# Nanobody substitutions against a DUF721 protein

The target was a DUF721 domain-containing protein from *Stagnimonas aquatica*, possibly one domain of a longer chain. The binder was a nanobody. All structures and binding effects described here were computed, not measured.

Target sequence: MTFVSAERLDAHLHRSAVLQRGLLARAARLAELDRAFRQWLSPLGPWARHVRLANLEGERVALLVTSAAALTPLRYRQSELLDWFSARTGSSCTRLNITVRSSATTGRLGV

Starting nanobody: DVQLQASGGGSVQAGGSLRLSCVASQNISSFDFMGWYRQVPGSQRERVALISDEATAYAGSVEGRFTISRDNAKNSIYLQMNNLKPEDSAVYYCRAFILQSYWGQGTQVTVSS

Computed backbone of the complex, before any changes:
């Protein structure tokens, strides 16, 4: 059984704190991007309130929608959406994934 | 209401450089983003480079060779194109976007091998 020294344990704890701060910073940037996106999208119509940015990683933009009414407008503007995200983030976004979540299942939670 | 004038196109040998310019008729800081797109006959217009207050972005095929920049005082964006290849031959268009797009007339770039 190998005993972890205080210096090795301290280095491990510092590495974990750095990882946690990195994840929080990424989450904060994603939330701000989602807020900017929703503000930019909102004048296009009432369907925009059902659209959220779920993730942006590499060249992929992942949207979550809670109403199928948003699907056609989003696909119609797919190239403009990808350009907006690219210009805003500096990543070359080329793929748009849309996941639909039915509101009928999100309002009921069993434990 | 917004006019965009693109210029700087021309012919150059492979490996050469060109600098494109696009002048807008109004304050460019009001747009969500601006950029350069290119089109060859029979193909869809494709993204080359985008610029906003937040960042710049490039198509993978031009990254490291092309640089987009802007000068708010001159209401202009630029595209510095280095190490040009024959596949870069196209009509290059500038674009300014705010929920309503404005396109320039385009400027031809030809790269010979």
């Amino acid at each position: 059984m190998t005993f972890v020294s205080a210096e090795r344990l301290d280095a491990h704890l510092h590495r974990s704190a750095v990882l946690q701060r990195g994840l929080l910073a990424r989450a904060a940037r994603l939330a701000e991007l989602d807020r900017a996106f929703r503000q930019w999208l909102s004048p296009l119509g009432p369907w925009a309130r059902h659209v959220r940015l779920a993730n942006l990683e590499g060249e992929r933009v992942a949207l979550l929608v809670t109403s199928a009414a948003a699907l056609t407008p989003l696909r119609y503007r797919q190239s403009e959406l990808l350009d907006w995200f690219s210009a805003r983030t500096g990543s070359s976004c080329t793929r748009l994934n849309i996941t639909v979540r039915s509101s009928a299942t999100t309002g009921r939670l069993g434990v | 209401d917004v006019q965009l004038q693109a210029s700087g196109g021309g012919s150059v040998q492979a490996g050469g450089s060109l600098r494109l310019s696009c002048v807008a008729s109004q304050n460019i800081s009001s747009f969500d983003f601006m950029g350069w797109y290119r089109q060859v006959p029979g193909s869809q217009r494709e993204r080359v480079a985008l610029i906003s207050d937040e960042a710049t972005a490039y198509a993978g095929s031009v990254e490291g060779r092309f640089t987009i920049s802007r000068d708010n005082a001159k209401n202009s964006i630029y595209l510095q194109m280095n190490n040009l290849k024959p596949e870069d031959s196209a009509v290059y268009y500038c674009r300014a976007f705010i929920l309503q797009s404005y396109w320039g007339q385009g400027t031809q770039v030809t790269v010979s091998s």

Residues are numbered sequentially along each chain, without an antibody numbering scheme. The site comprised a target helix running from Glu80 to Thr89, the following loop from Gly90 to Thr94, and the helical residues Trp40 and Leu44. Each candidate was made from the current lead, initially the starting nanobody, and compared with it.

## The helix and the loop beyond it

The first candidate combined F33K in CDR1 with A55I and A57L in CDR2, and ranked far worse. Binder Phe33 had rested against target Asp83, Trp84 and Ala87, binder Ala55 against target Thr89, and binder Ala57 against target Ser86 and Gly90. No reliable pose emerged. Burying a charge or crowding the alanine positions could each have been responsible.

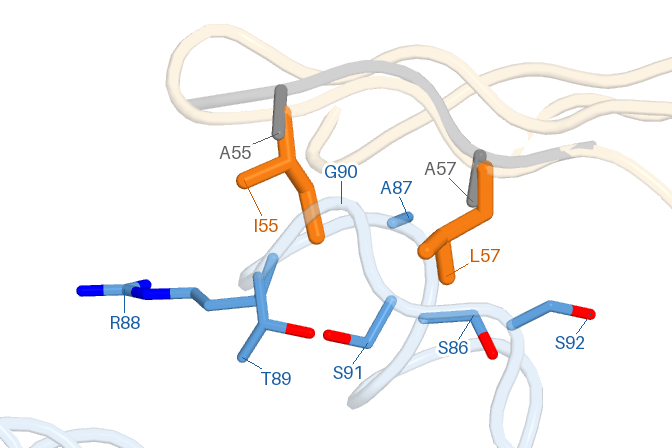
A57L and A55I near target Ser86, Thr89 and Gly90, with old side chains gray, new ones orange and target residues blue. In every panel, a dashed line is a polar contact in that particular model; the text counts only contacts that most of the models share.

E54Y, in CDR2, ranked better and became the current lead. Both glutamate and tyrosine packed against target Arg88. The glutamate had formed no salt bridge despite its complementary charge, and an aromatic ring plausibly offered the arginine a broader surface.

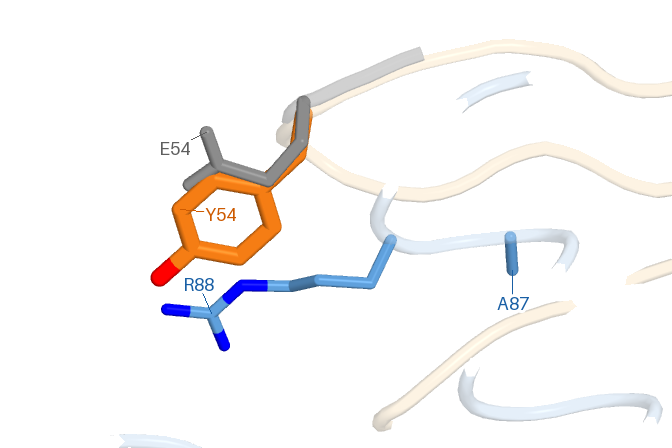
E54Y beside target Ala87 and Arg88.

With S52V and A55E, both in CDR2, predicted affinity fell sharply. Binder Ser52 had nestled against target Ala87 and hydrogen-bonded to its backbone, a bond that valine's side chain cannot make. Glutamate also added length and charge where binder Ala55 had met target Thr89. The complex could not be modelled confidently, and the effects could not be separated.

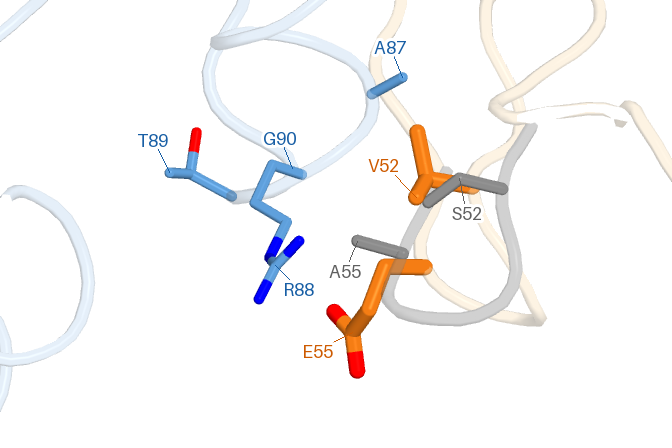
S52V and A55E with target residues Ala87 to Gly90.

Y54R and Y58K in CDR2, together with R95I in CDR3, ranked far worse. Binder Tyr54 had lain against target Arg88, the backbone of binder Tyr58 had bonded to target Ser92, and binder Arg95 had formed salt bridges with target Glu80 and Asp83. No dependable pose remained. Repulsion from Arg88 and loss of the salt bridges were both plausible causes.

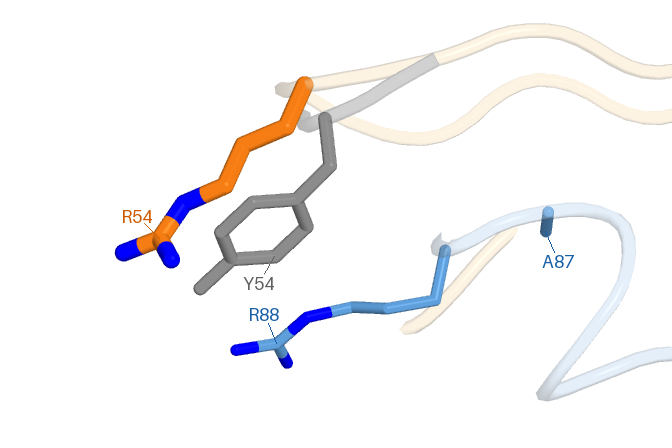
Y54R beside target Ala87 and Arg88.

Combining D32L in CDR1 with S52Y and T56N in CDR2 brought a large fall in predicted affinity and left the pose uncertain. Binder Asp32 had hydrogen-bonded to target Trp40, which leucine's side chain cannot do, while binder Thr56 had only grazed target Gly90. Tyrosine may also have been too large for the place of binder Ser52 against target Ala87.

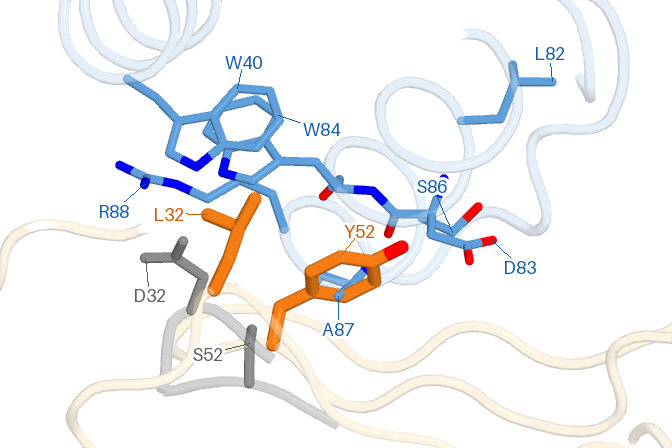
S52Y and D32L with target Trp40, Trp84 and Ala87.

## CDR3 and the edges of the site

The CDR3 substitutions F97S, S101G and Y102H ranked better, and all were carried forward. Binder Phe97 had packed against target Trp40 and Glu80, whereas serine only brushed Trp40. Binder positions 101 and 102 made no persistent target contact before or after. The contacts did not explain the gain, though they showed that the ring at 97 was dispensable in this combination.

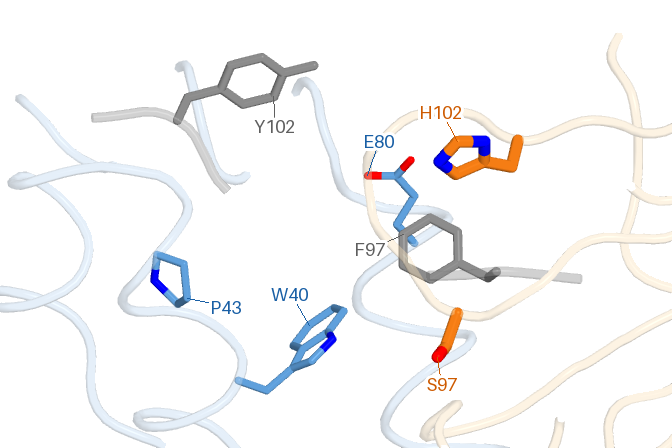
F97S and Y102H with target Trp40, Pro43 and Glu80.

Y58Q left the ranking about level and was not kept. Binder Tyr58 had bonded to target Ser92 through its backbone, while glutamine made only a glancing contact there. Neither the ring nor that bond appeared essential.

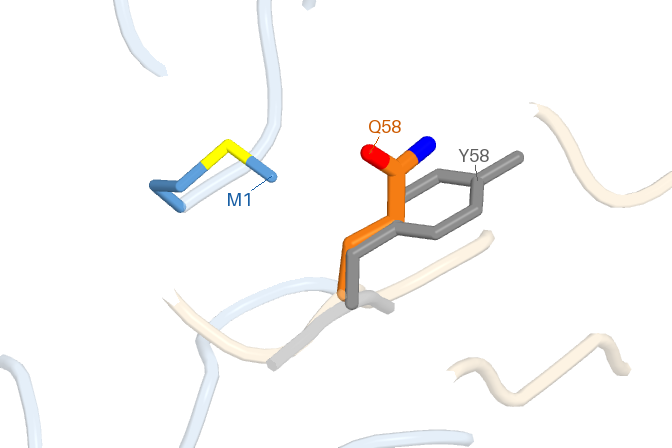
Y58Q, shown with target Met1.

Predicted affinity fell steeply with L50D and Y54D in CDR2 plus L99I in CDR3. Binder Leu50 had covered target Asp83 and Ala87, and binder Leu99 had leaned on target Trp40 and Leu44. In the current lead, binder Tyr54 also hydrogen-bonded to target Arg88. No credible pose was found. An acid beside target Asp83 was a likely liability, although it was not tested alone.

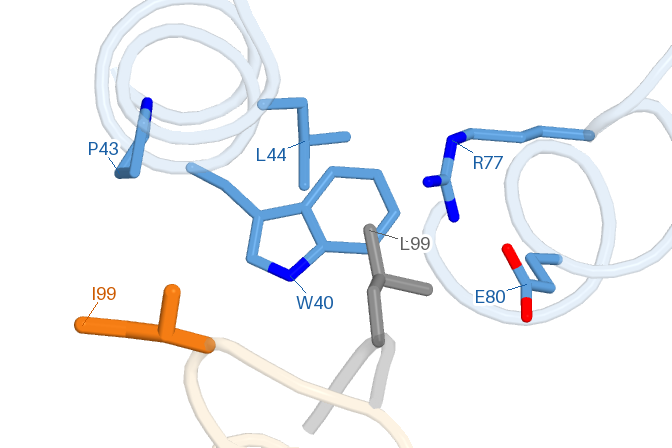
L99I near target Trp40, Pro43 and Leu44.

## The helix face around Asp83 and Ala87

D32P, L50Y and A57P together ranked far worse and gave no trustworthy pose. Binder Asp32 had by then only skimmed target Trp40 and Trp84, but binder Leu50 still sat against target Asp83 and Ala87, and binder Ala57 against target Ser86 and Gly90. Tyrosine may have crowded the helix, and either proline could have distorted its loop.

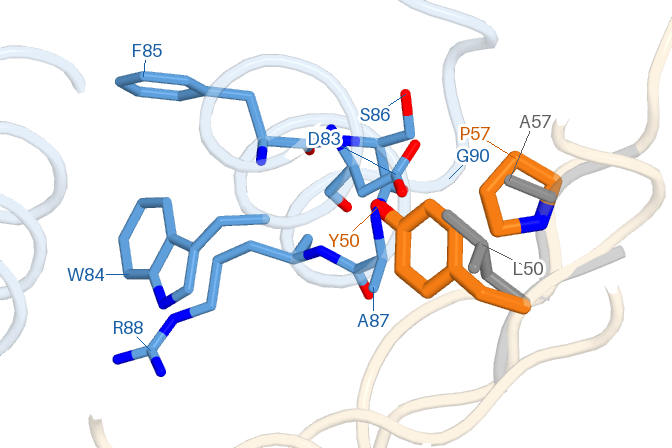
L50Y and A57P with target Asp83, Ser86, Ala87 and Gly90.

F33K on its own ranked far worse. The packing of binder Phe33 against target Asp83, Trp84 and Ala87 gave way to an unresolved pose. Lysine might in principle have paired with Asp83, but the result suggested that this patch needed a broad nonpolar surface more than another positive charge. This substitution could also have sufficed to explain the first candidate's outcome.

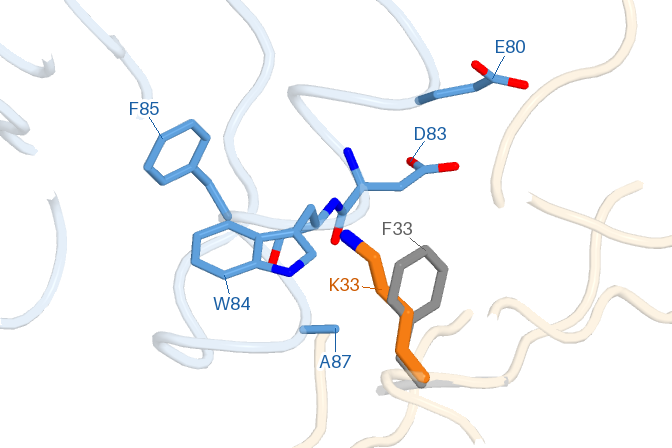
F33K facing target Asp83, Trp84 and Ala87.

A candidate carrying L50F, R95N and S97T showed a large drop in predicted affinity, with no convincing pose. Phenylalanine added bulk where binder Leu50 had met target Asp83 and Ala87. Neutral asparagine could not keep the salt bridge from binder Arg95 to target Glu80. Binder Ser97 had made only slight contact with target Trp40, so the other substitutions seemed likelier causes.

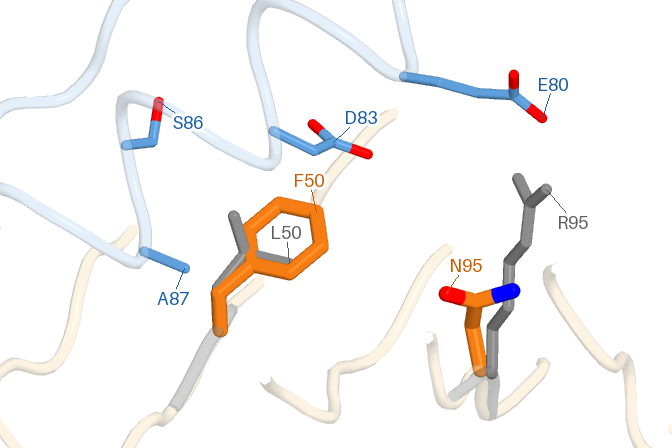
L50F and R95N with target Glu80, Asp83 and Ala87.

S52W paired with L99H also ranked far worse, and its pose was unreliable. Histidine replaced the leucine lying against target Trp40 and Leu44, while tryptophan replaced the serine bonded to the backbone of target Ala87. Every replacement tried for binder Ser52 was larger, consistent with tight space there, but each came with other substitutions.

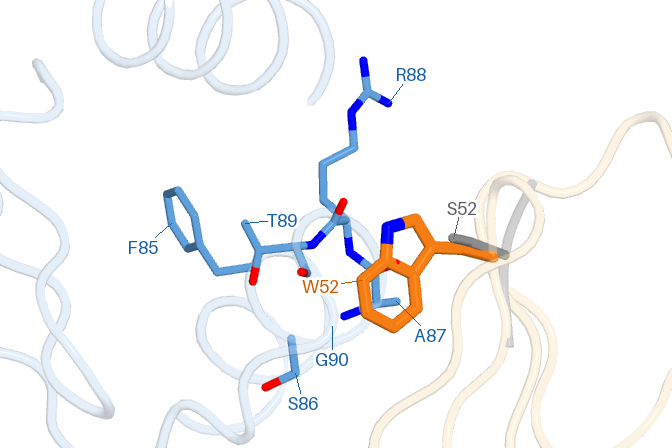
S52W beside target Ser86, Ala87 and Arg88.

## The Trp40 patch and the CDR2 contacts

L99D made little difference to predicted affinity, and the current lead stood. Binder Leu99 had packed against target Trp40 and Leu44, whereas aspartate merely grazed target Glu80. The leucine's hydrophobic contact apparently contributed little overall.

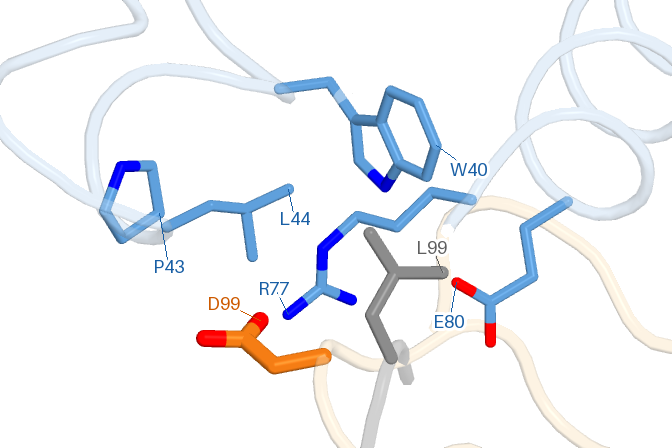
L99D near target Trp40, Leu44 and Glu80.

Predicted affinity rose with S30I in CDR1 and L99G in CDR3, and this candidate became the current lead. Binder position 30 had no lasting target contact as either residue. Glycine at 99 gave up the leucine's packing, only brushing target Trp40, Leu44 and Glu80. Meanwhile, binder Arg95 regained a salt bridge with target Asp83. A more flexible CDR3 may have let the arginine settle, but neither substitution was isolated.

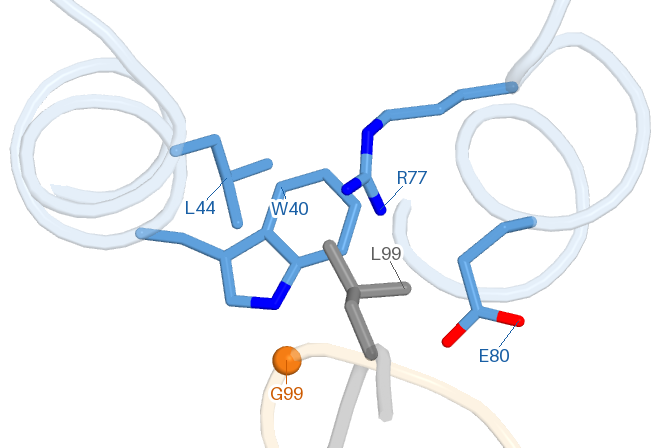
L99G near target Trp40, Leu44 and Glu80.

L50F, Y54W and A55P, all in CDR2, ranked far worse and yielded no secure pose. Phenylalanine again enlarged binder position 50 against target Asp83 and Ala87. Tryptophan kept an aromatic ring at 54 but lacked the hydroxyl of the tyrosine, which had hydrogen-bonded to target Arg88. Binder Ala55 had only lightly touched target Ala87 through Gly90, though proline could have reshaped the loop.

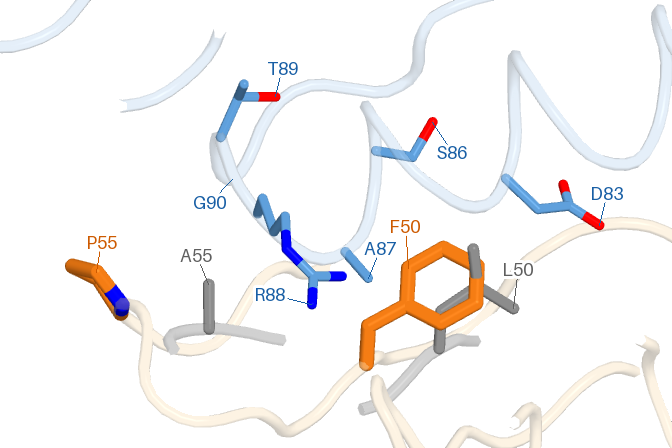
L50F and A55P with target Asp83, Ala87 and Thr89.

A57G ranked worse and was not kept. Binder Ala57 had packed against target Ser86 and Gly90, whereas glycine retained only faint contact with Gly90. The methyl group probably filled a small space where the target helix ends.

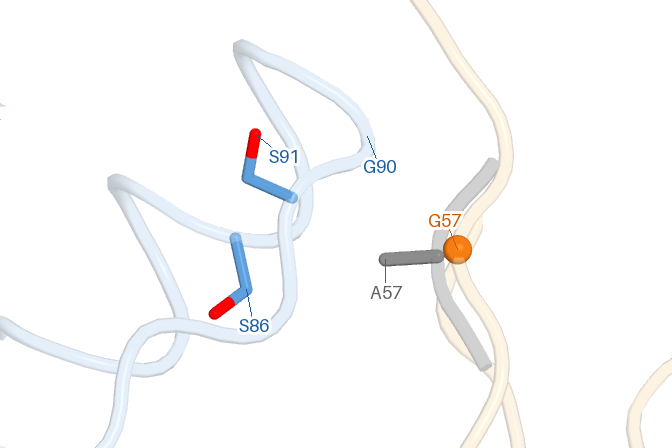
A57G beside target Ser86, Gly90 and Ser91.

## What the predictions favor

The best design carried S30I, E54Y, F97S, L99G, S101G and Y102H. It ranked far better than the starting nanobody, and its predicted interface was moderately confident.

Best design: DVQLQASGGGSVQAGGSLRLSCVASQNISIFDFMGWYRQVPGSQRERVALISDYATAYAGSVEGRFTISRDNAKNSIYLQMNNLKPEDSAVYYCRASIGQGHWGQGTQVTVSS

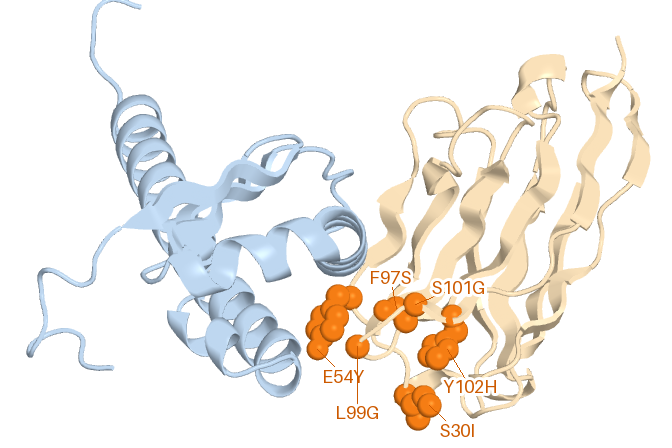
The whole final complex, with the target pale blue, the binder pale orange and side chains that differ from the start as orange spheres.

The predictions favored a binder that covered the target helix with nonpolar side chains and met its acidic residues with arginine. Binder Phe33 and Leu50 packed around target Asp83 and Ala87, and binder Arg95 bridged to target Glu80 and Asp83. In the framework, binder Tyr37 hydrogen-bonded to target Asp83, while binder Arg47 formed a salt bridge with it and hydrogen-bonded to target Ser86, Ser92 and the Cys93 backbone. Neither framework residue was varied.

In CDR2, the favored residues were tyrosine at 54 against target Arg88, a small hydrogen-bonding serine at 52 against target Ala87, and alanine at 57. Near target Trp40, the CDR3 side chains did not need to be large. Binder Asp32 hydrogen-bonded to that tryptophan, binder Ser97 bonded to target Glu80, and position 99 accepted aspartate or glycine.

The clearest substitutions to avoid were F33K and, less severely, A57G. Replacing binder Leu50 or Arg95 and enlarging binder Ser52 also accompanied large predicted losses, but only in combinations, so those cautions are less certain.